Substitutions in a minibinder against a Saprospirales DUF1573 protein

The binder covered a surface made mostly of loops, with a few adjoining strand residues, on a DUF1573 domain-containing protein from Saprospirales. Prolines and an isoleucine offered nonpolar patches there, bordered by polar and charged side chains. The 67-residue binder met this surface with two helices and nearby loops. All structures and binding effects here were model predictions, and experiments might show otherwise.

Target sequence, possibly one domain of the protein: MNFKETTLDYGEIEQGSEPLRKFKFTNTGDAPLIISNASGSCGCTVPEWPKEPIAPGKSSTIDVRYDTNRPGAFTKTVTLTSNEEGKTKVLTIKGIVKTKPQPESAPAIQNSPLGAPQKSNVKG

Starting binder sequence: SSDTVTFEVAGKTFRVPASWGEKNIKGAKDAAEKMAKKYPEEFEKYKDRWQKVFDEEIKKAEERAKQ

Each design was compared with the baseline, the best binder up to that point, which at first was the starting sequence.

1. Y46E/F54V changed two residues in helix 2: Y46 had packed on target K51, and F54 on target P53. Relative to the baseline, the pair made a much poorer predicted binder. No reliable bound arrangement emerged. Losing aromatic surface was a plausible cause, though the two effects could not be separated.

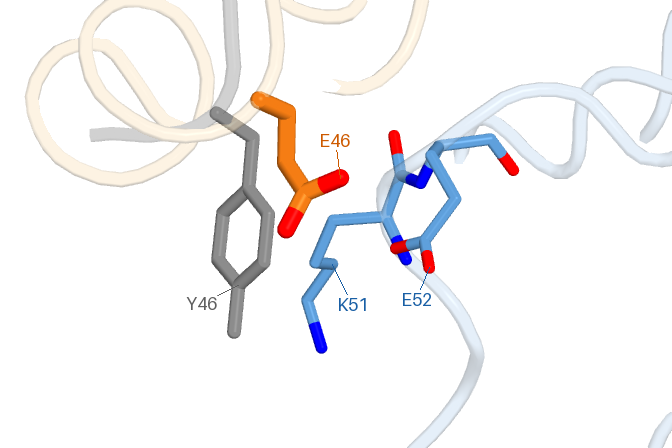
Y46E near target K51 and E52, laid onto the earlier design's pose, with the old side chain gray, the new one orange and target residues blue. Dashes in these pictures mark polar contacts in a single prediction; only those that persist from model to model count as bonds in the text.

2. W20L/M35K/W50V replaced loop residue W20, which lay on target P32, and helix 1 residue M35, which lay on target K51. It also replaced W50 in helix 2, which had covered target I34 and P53 and hydrogen-bonded to the K51 backbone. Here the substitutions sharply lowered predicted binding. The model could not place the binder confidently, perhaps because two large rings were gone and a lysine had been introduced near target K51.

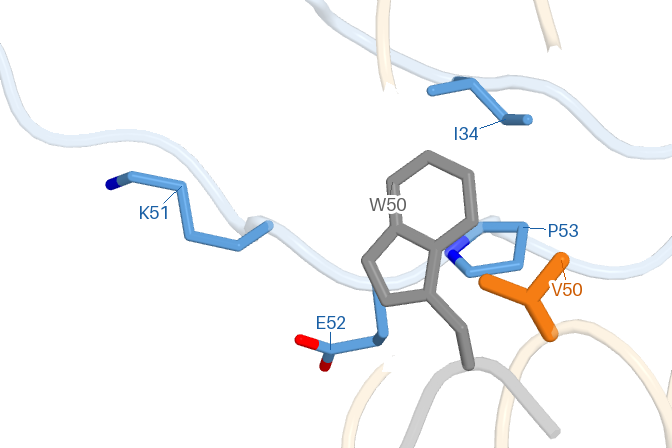
W50V with target I34, K51, E52 and P53.

3. W50Y changed only the tryptophan that lay across target I34 and P53. In this variant, the binder's modelled hold was weaker. Tyrosine kept both packing contacts but lacked the hydrogen bond to the target K51 backbone, and binder Y39 stopped packing on target N37. Either loss could have contributed.

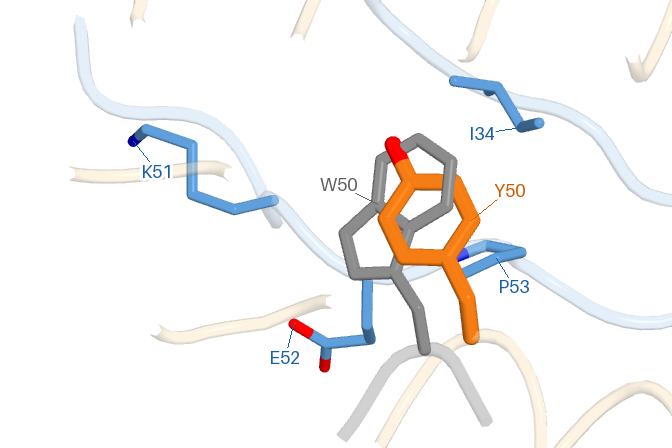
W50Y with target I34, K51, E52 and P53.

4. W50L put an aliphatic side chain at the same site over target I34 and P53. The variant showed a large loss in computed affinity, with no dependable pose. Since tyrosine had cost less, this patch seemed to need a broad, flat ring as well as hydrophobicity.

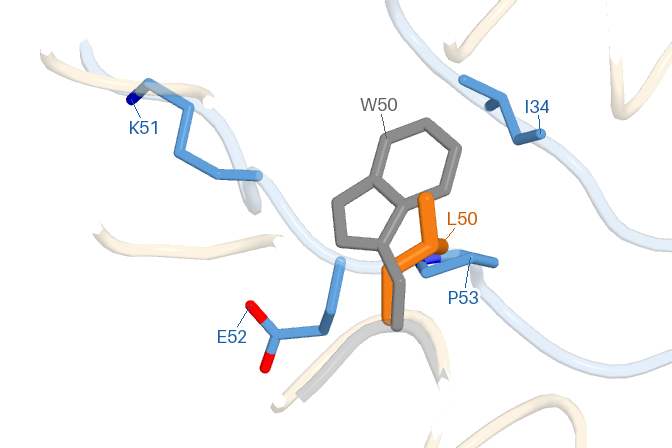
W50L, laid onto the earlier design's pose, with target I34, K51, E52 and P53.

5. A31L/E42I altered A31 in helix 1, which sat against target I34 and N83, and E42 in helix 2, which packed on target K51. The prediction pointed to a much worse binder. Its placement was uncertain. Leucine may have overfilled a space suited to alanine, although E42I could also have been responsible.

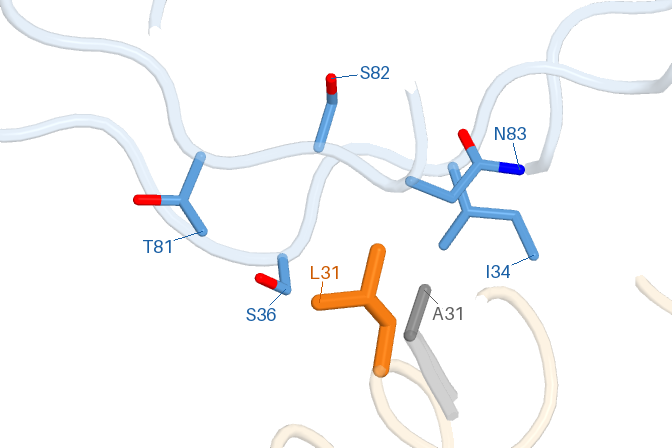
A31L with target I34, S36, T81, S82 and N83.

6. W20L/W50F replaced the tryptophans on target P32 and on target I34 and P53, respectively. The computed binding verdict was neutral, and the baseline stayed. L20 touched target A31 and P32, while F50 kept the packing without the backbone hydrogen bond. Binder V53 gained target P32 and A55, and F54 shifted from target P53 to I34. This repacking may have offset the missing bond.

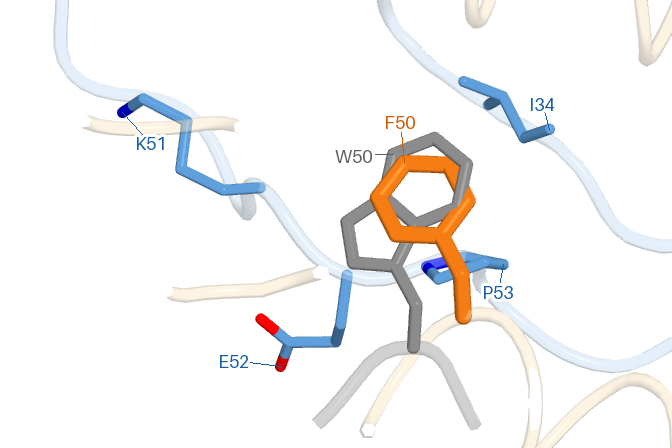
W50F with target I34, K51, E52 and P53.

7. N24D/A31L changed two helix 1 residues: N24 had touched target A31, and the binder's own A31 had touched target I34 and N83. Against the baseline, this made a far poorer predicted binder. No convincing complex formed. A31L had now fared badly with different partners, which suggested crowding without isolating it.

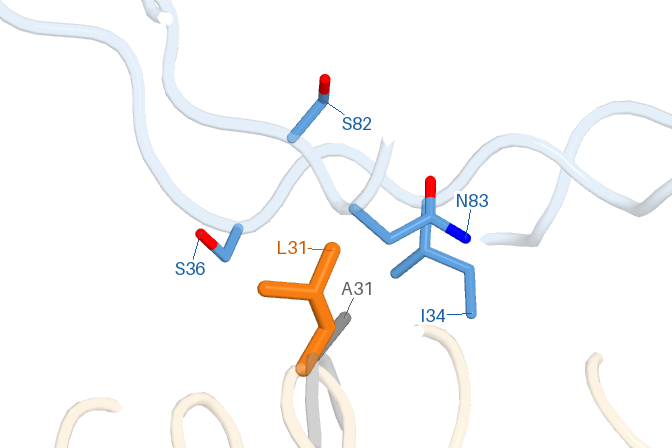
Binder substitution A31L with target I34, S36, S82 and N83.

8. N24L/Y46D replaced the asparagine on target A31 and the tyrosine on target K51. Together they lowered predicted binding. L24 only grazed target A31, and D46 sat near target E52, where like charges probably repelled. Binder K34 gained target S36, and V53 and E57 gained target P32, but Y39 lost its packing on target N37.

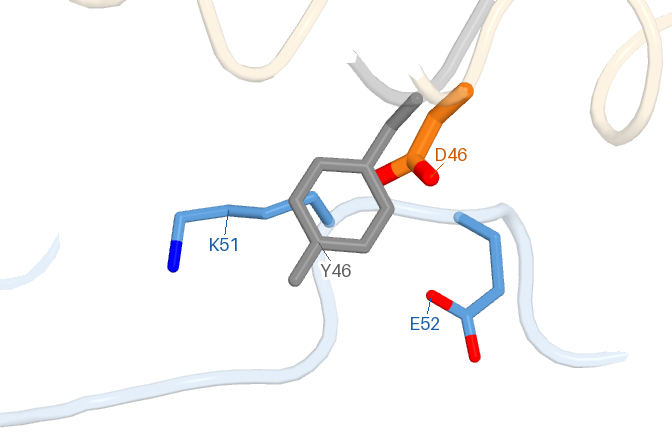
Y46D with target K51 and E52.

9. K34E/E42I/F54L changed K34 in helix 1, which brushed target S36, along with E42 on target K51 and F54 on target P53. The modelled hold was much weaker. No trustworthy pose was available to explain it, though E42I and loss of the F54 ring had each appeared in an earlier large drop.

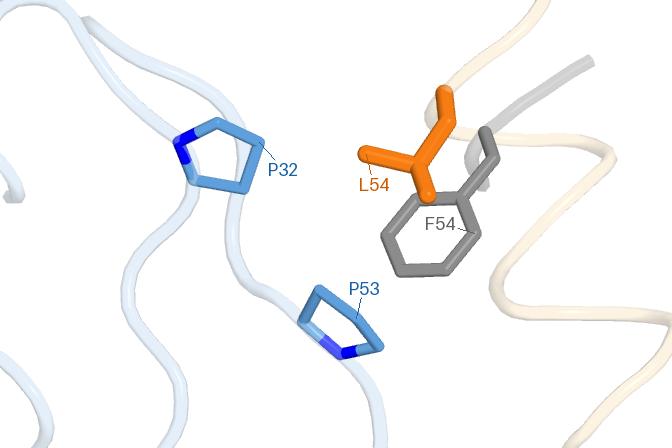
F54L with target P32 and P53.

10. N24T/R49N shortened the residue on target A31 and replaced R49 in helix 2, which packed on target E52. The variant gained predicted affinity and became the baseline. T24 made little contact, while N49 both packed on and hydrogen-bonded to target E52. Binder V53 and E57 also reached target P32. The bond or the added packing may have helped, but neither substitution was tested alone.

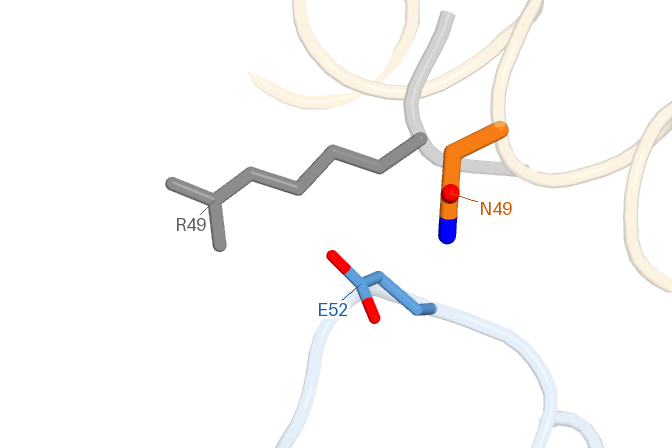
R49N with target E52.

11. E57A trimmed a helix 2 glutamate that lay against target P32 and P56. The model indicated a worse binder. Alanine made no lasting target contact, suggesting that the longer side chain had supplied useful packing against the prolines.

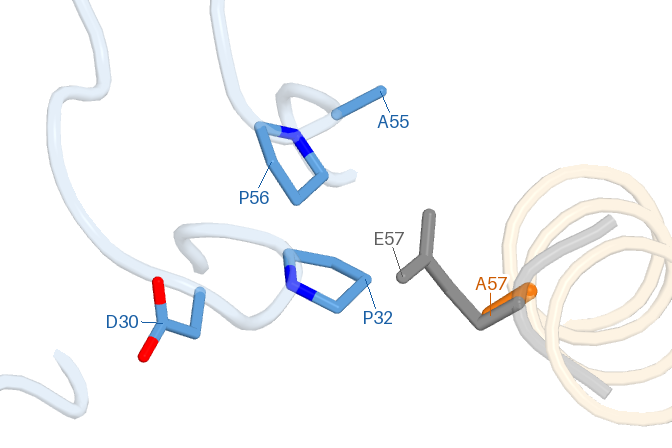
E57A with target D30, P32, A55 and P56.

12. A28V enlarged a helix 1 residue that had just skimmed target I34 and N83. The predicted verdict was favorable, and V28 joined the baseline. Valine packed on target I34, probably filling a small nonpolar gap. The gain came even though binder Y46 and N49 lost their packing on target E52, and N49 its hydrogen bond.

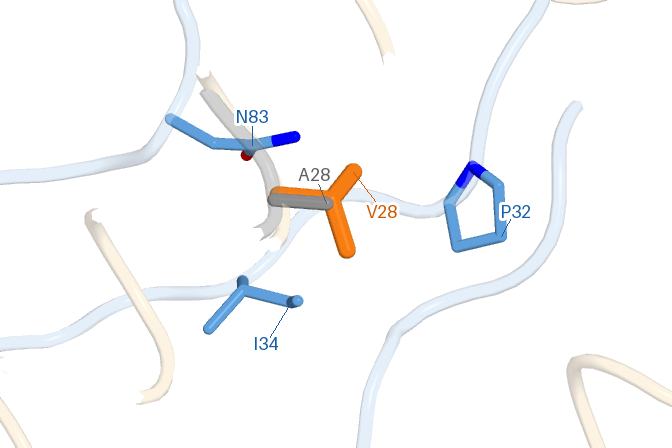
A28V with target P32, I34 and N83.

13. K23E/V53A/E57M reversed the charge of K23 in helix 1, which formed a salt bridge with target E85. In helix 2, it replaced V53, on target P32 and P53, and E57, on target P32 and P56. The result was a poorer predicted binder than the baseline. E23 and A53 had no persistent target contacts, while M57 packed on target P32 and A55. The lost salt bridge and valine packing may have outweighed anything methionine offered.

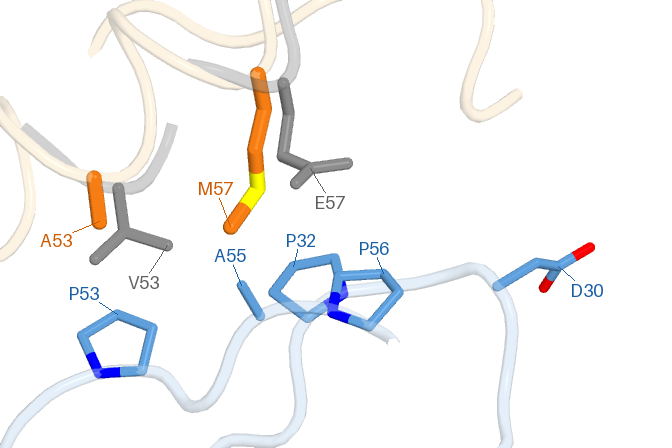
E57M and V53A with target D30, P32, P53, A55 and P56.

14. G27S/E42M/Y46S changed G27 in helix 1, marginally touching target N83, and the E42 and Y46 pair on target K51. These substitutions greatly lowered computed binding. S27 remained marginal and M42 kept target K51, but S46 lost steady contact. Binder M35 also left target K51, and K38 left target N37. Thinner packing around the lysine was a likely contributor.

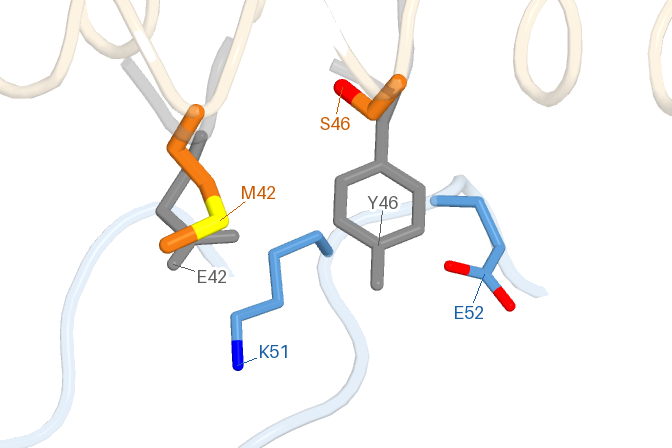
E42M and Y46S with target K51 and E52.

15. Y46M/N49D replaced the tyrosine on target K51 and the asparagine that now only brushed target E52. The predicted hold was far weaker. M46 packed on both target residues, but D49 made no steady contact, and binder K38 and Y39 lost target N37, including the Y39 hydrogen bond. That loss, or an added acid near target E52, may have mattered.

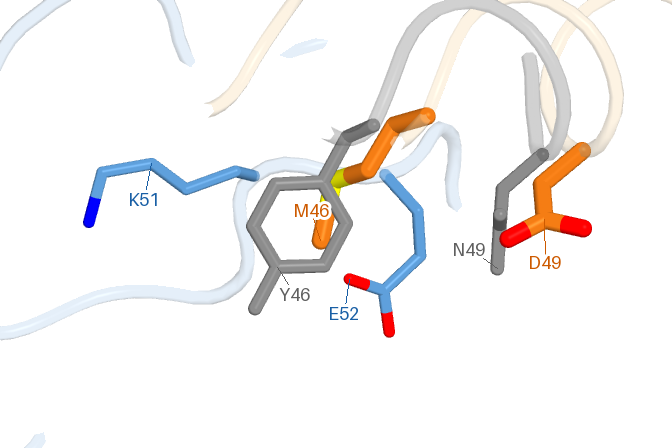
Y46M and N49D with target K51 and E52.

16. M35Y/Y39H/V53F changed M35 on target K51, V53 on target P32 and P53, and loop residue Y39, which hydrogen-bonded to target N37 and packed on N37 and W49. Computed affinity fell steeply. Y35 added target S36, F53 added target I54 and A55, and H39 kept the hydrogen bond and W49 contact. However, binder F54 and E57 lost target P32, and W20 lost target A31, so the added bulk may have displaced its neighbors.

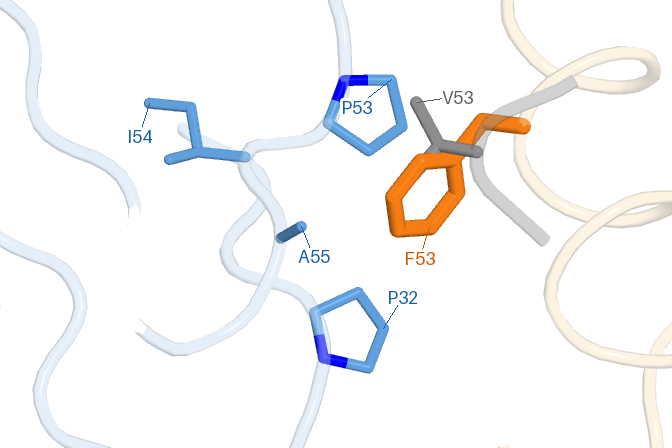
V53F with target P32, P53, I54 and A55.

17. E42L/N49R/W50Y replaced E42 on target K51, restored arginine where N49 grazed target E52, and exchanged W50, which covered target I34 and P53 and bonded to the K51 backbone. The model indicated a better binder, and it became the baseline. L42 packed on target K51, R49 on E52, and Y50 on I34 and P53 without the hydrogen bond. Binder Y46 gained target E52 and V53 gained target A55, while V28 lost target I34. W50Y alone had lowered predicted binding in design 3, so the gain probably depended on its companions or the altered baseline.

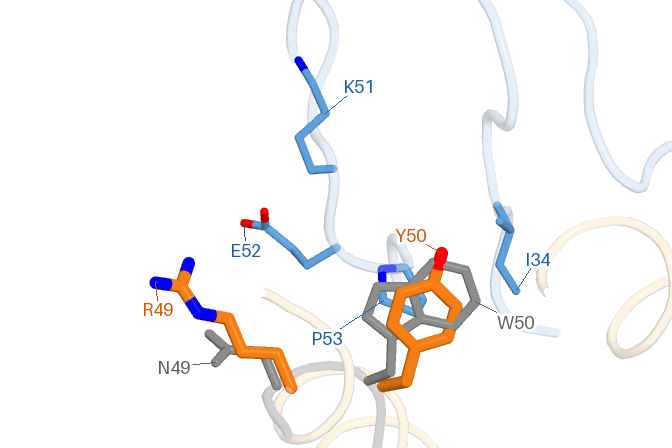
W50Y and N49R with target I34, K51, E52 and P53.

18. F54I replaced the helix 2 ring that now rested on target P32. The predicted verdict was strongly unfavorable, and the binder had no well-defined pose. Consistent with the designs containing F54V and F54L, an aliphatic side chain seemed unable to stand in for this ring.

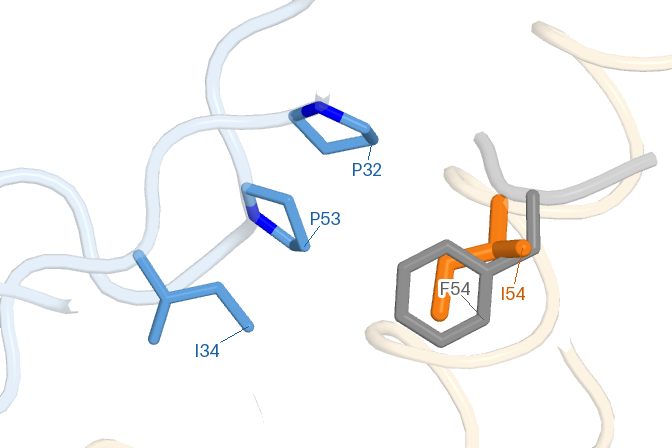
F54I with target P32, I34 and P53.

Design 17 was the best overall, carrying N24T/A28V/E42L/W50Y with R49 restored. It was predicted to bind far better than the start, through a confidently modelled interface.

Final binder sequence: SSDTVTFEVAGKTFRVPASWGEKTIKGVKDAAEKMAKKYPELFEKYKDRYQKVFDEEIKKAEERAKQ

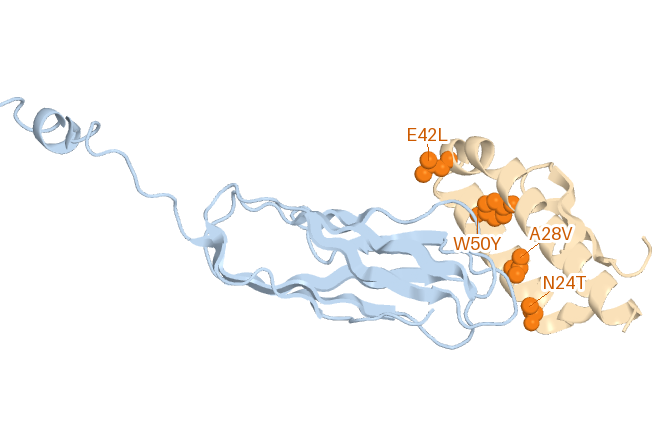
The final complex, with the target pale blue, the binder pale orange and side chains that differ from the start as orange spheres.

The predictions favored close nonpolar coverage of target P32, I34 and P53. On the binder, this meant an aromatic ring at 50, phenylalanine at 54, valine at 53, and a side chain at 57 long enough to reach the prolines, with W20 alongside. Valine at 28 improved on alanine, although its contact did not persist. Around target K51 and E52, the best design used M35, L42, Y46 and R49, while K38 and Y39 held target N37.

The clearest substitutions to avoid, each tested alone, were leucine at 50, isoleucine at 54 and alanine at 57. Evidence from combined substitutions also argued against enlarging binder A31, replacing Y46, using isoleucine at 42, or placing acids near target E52.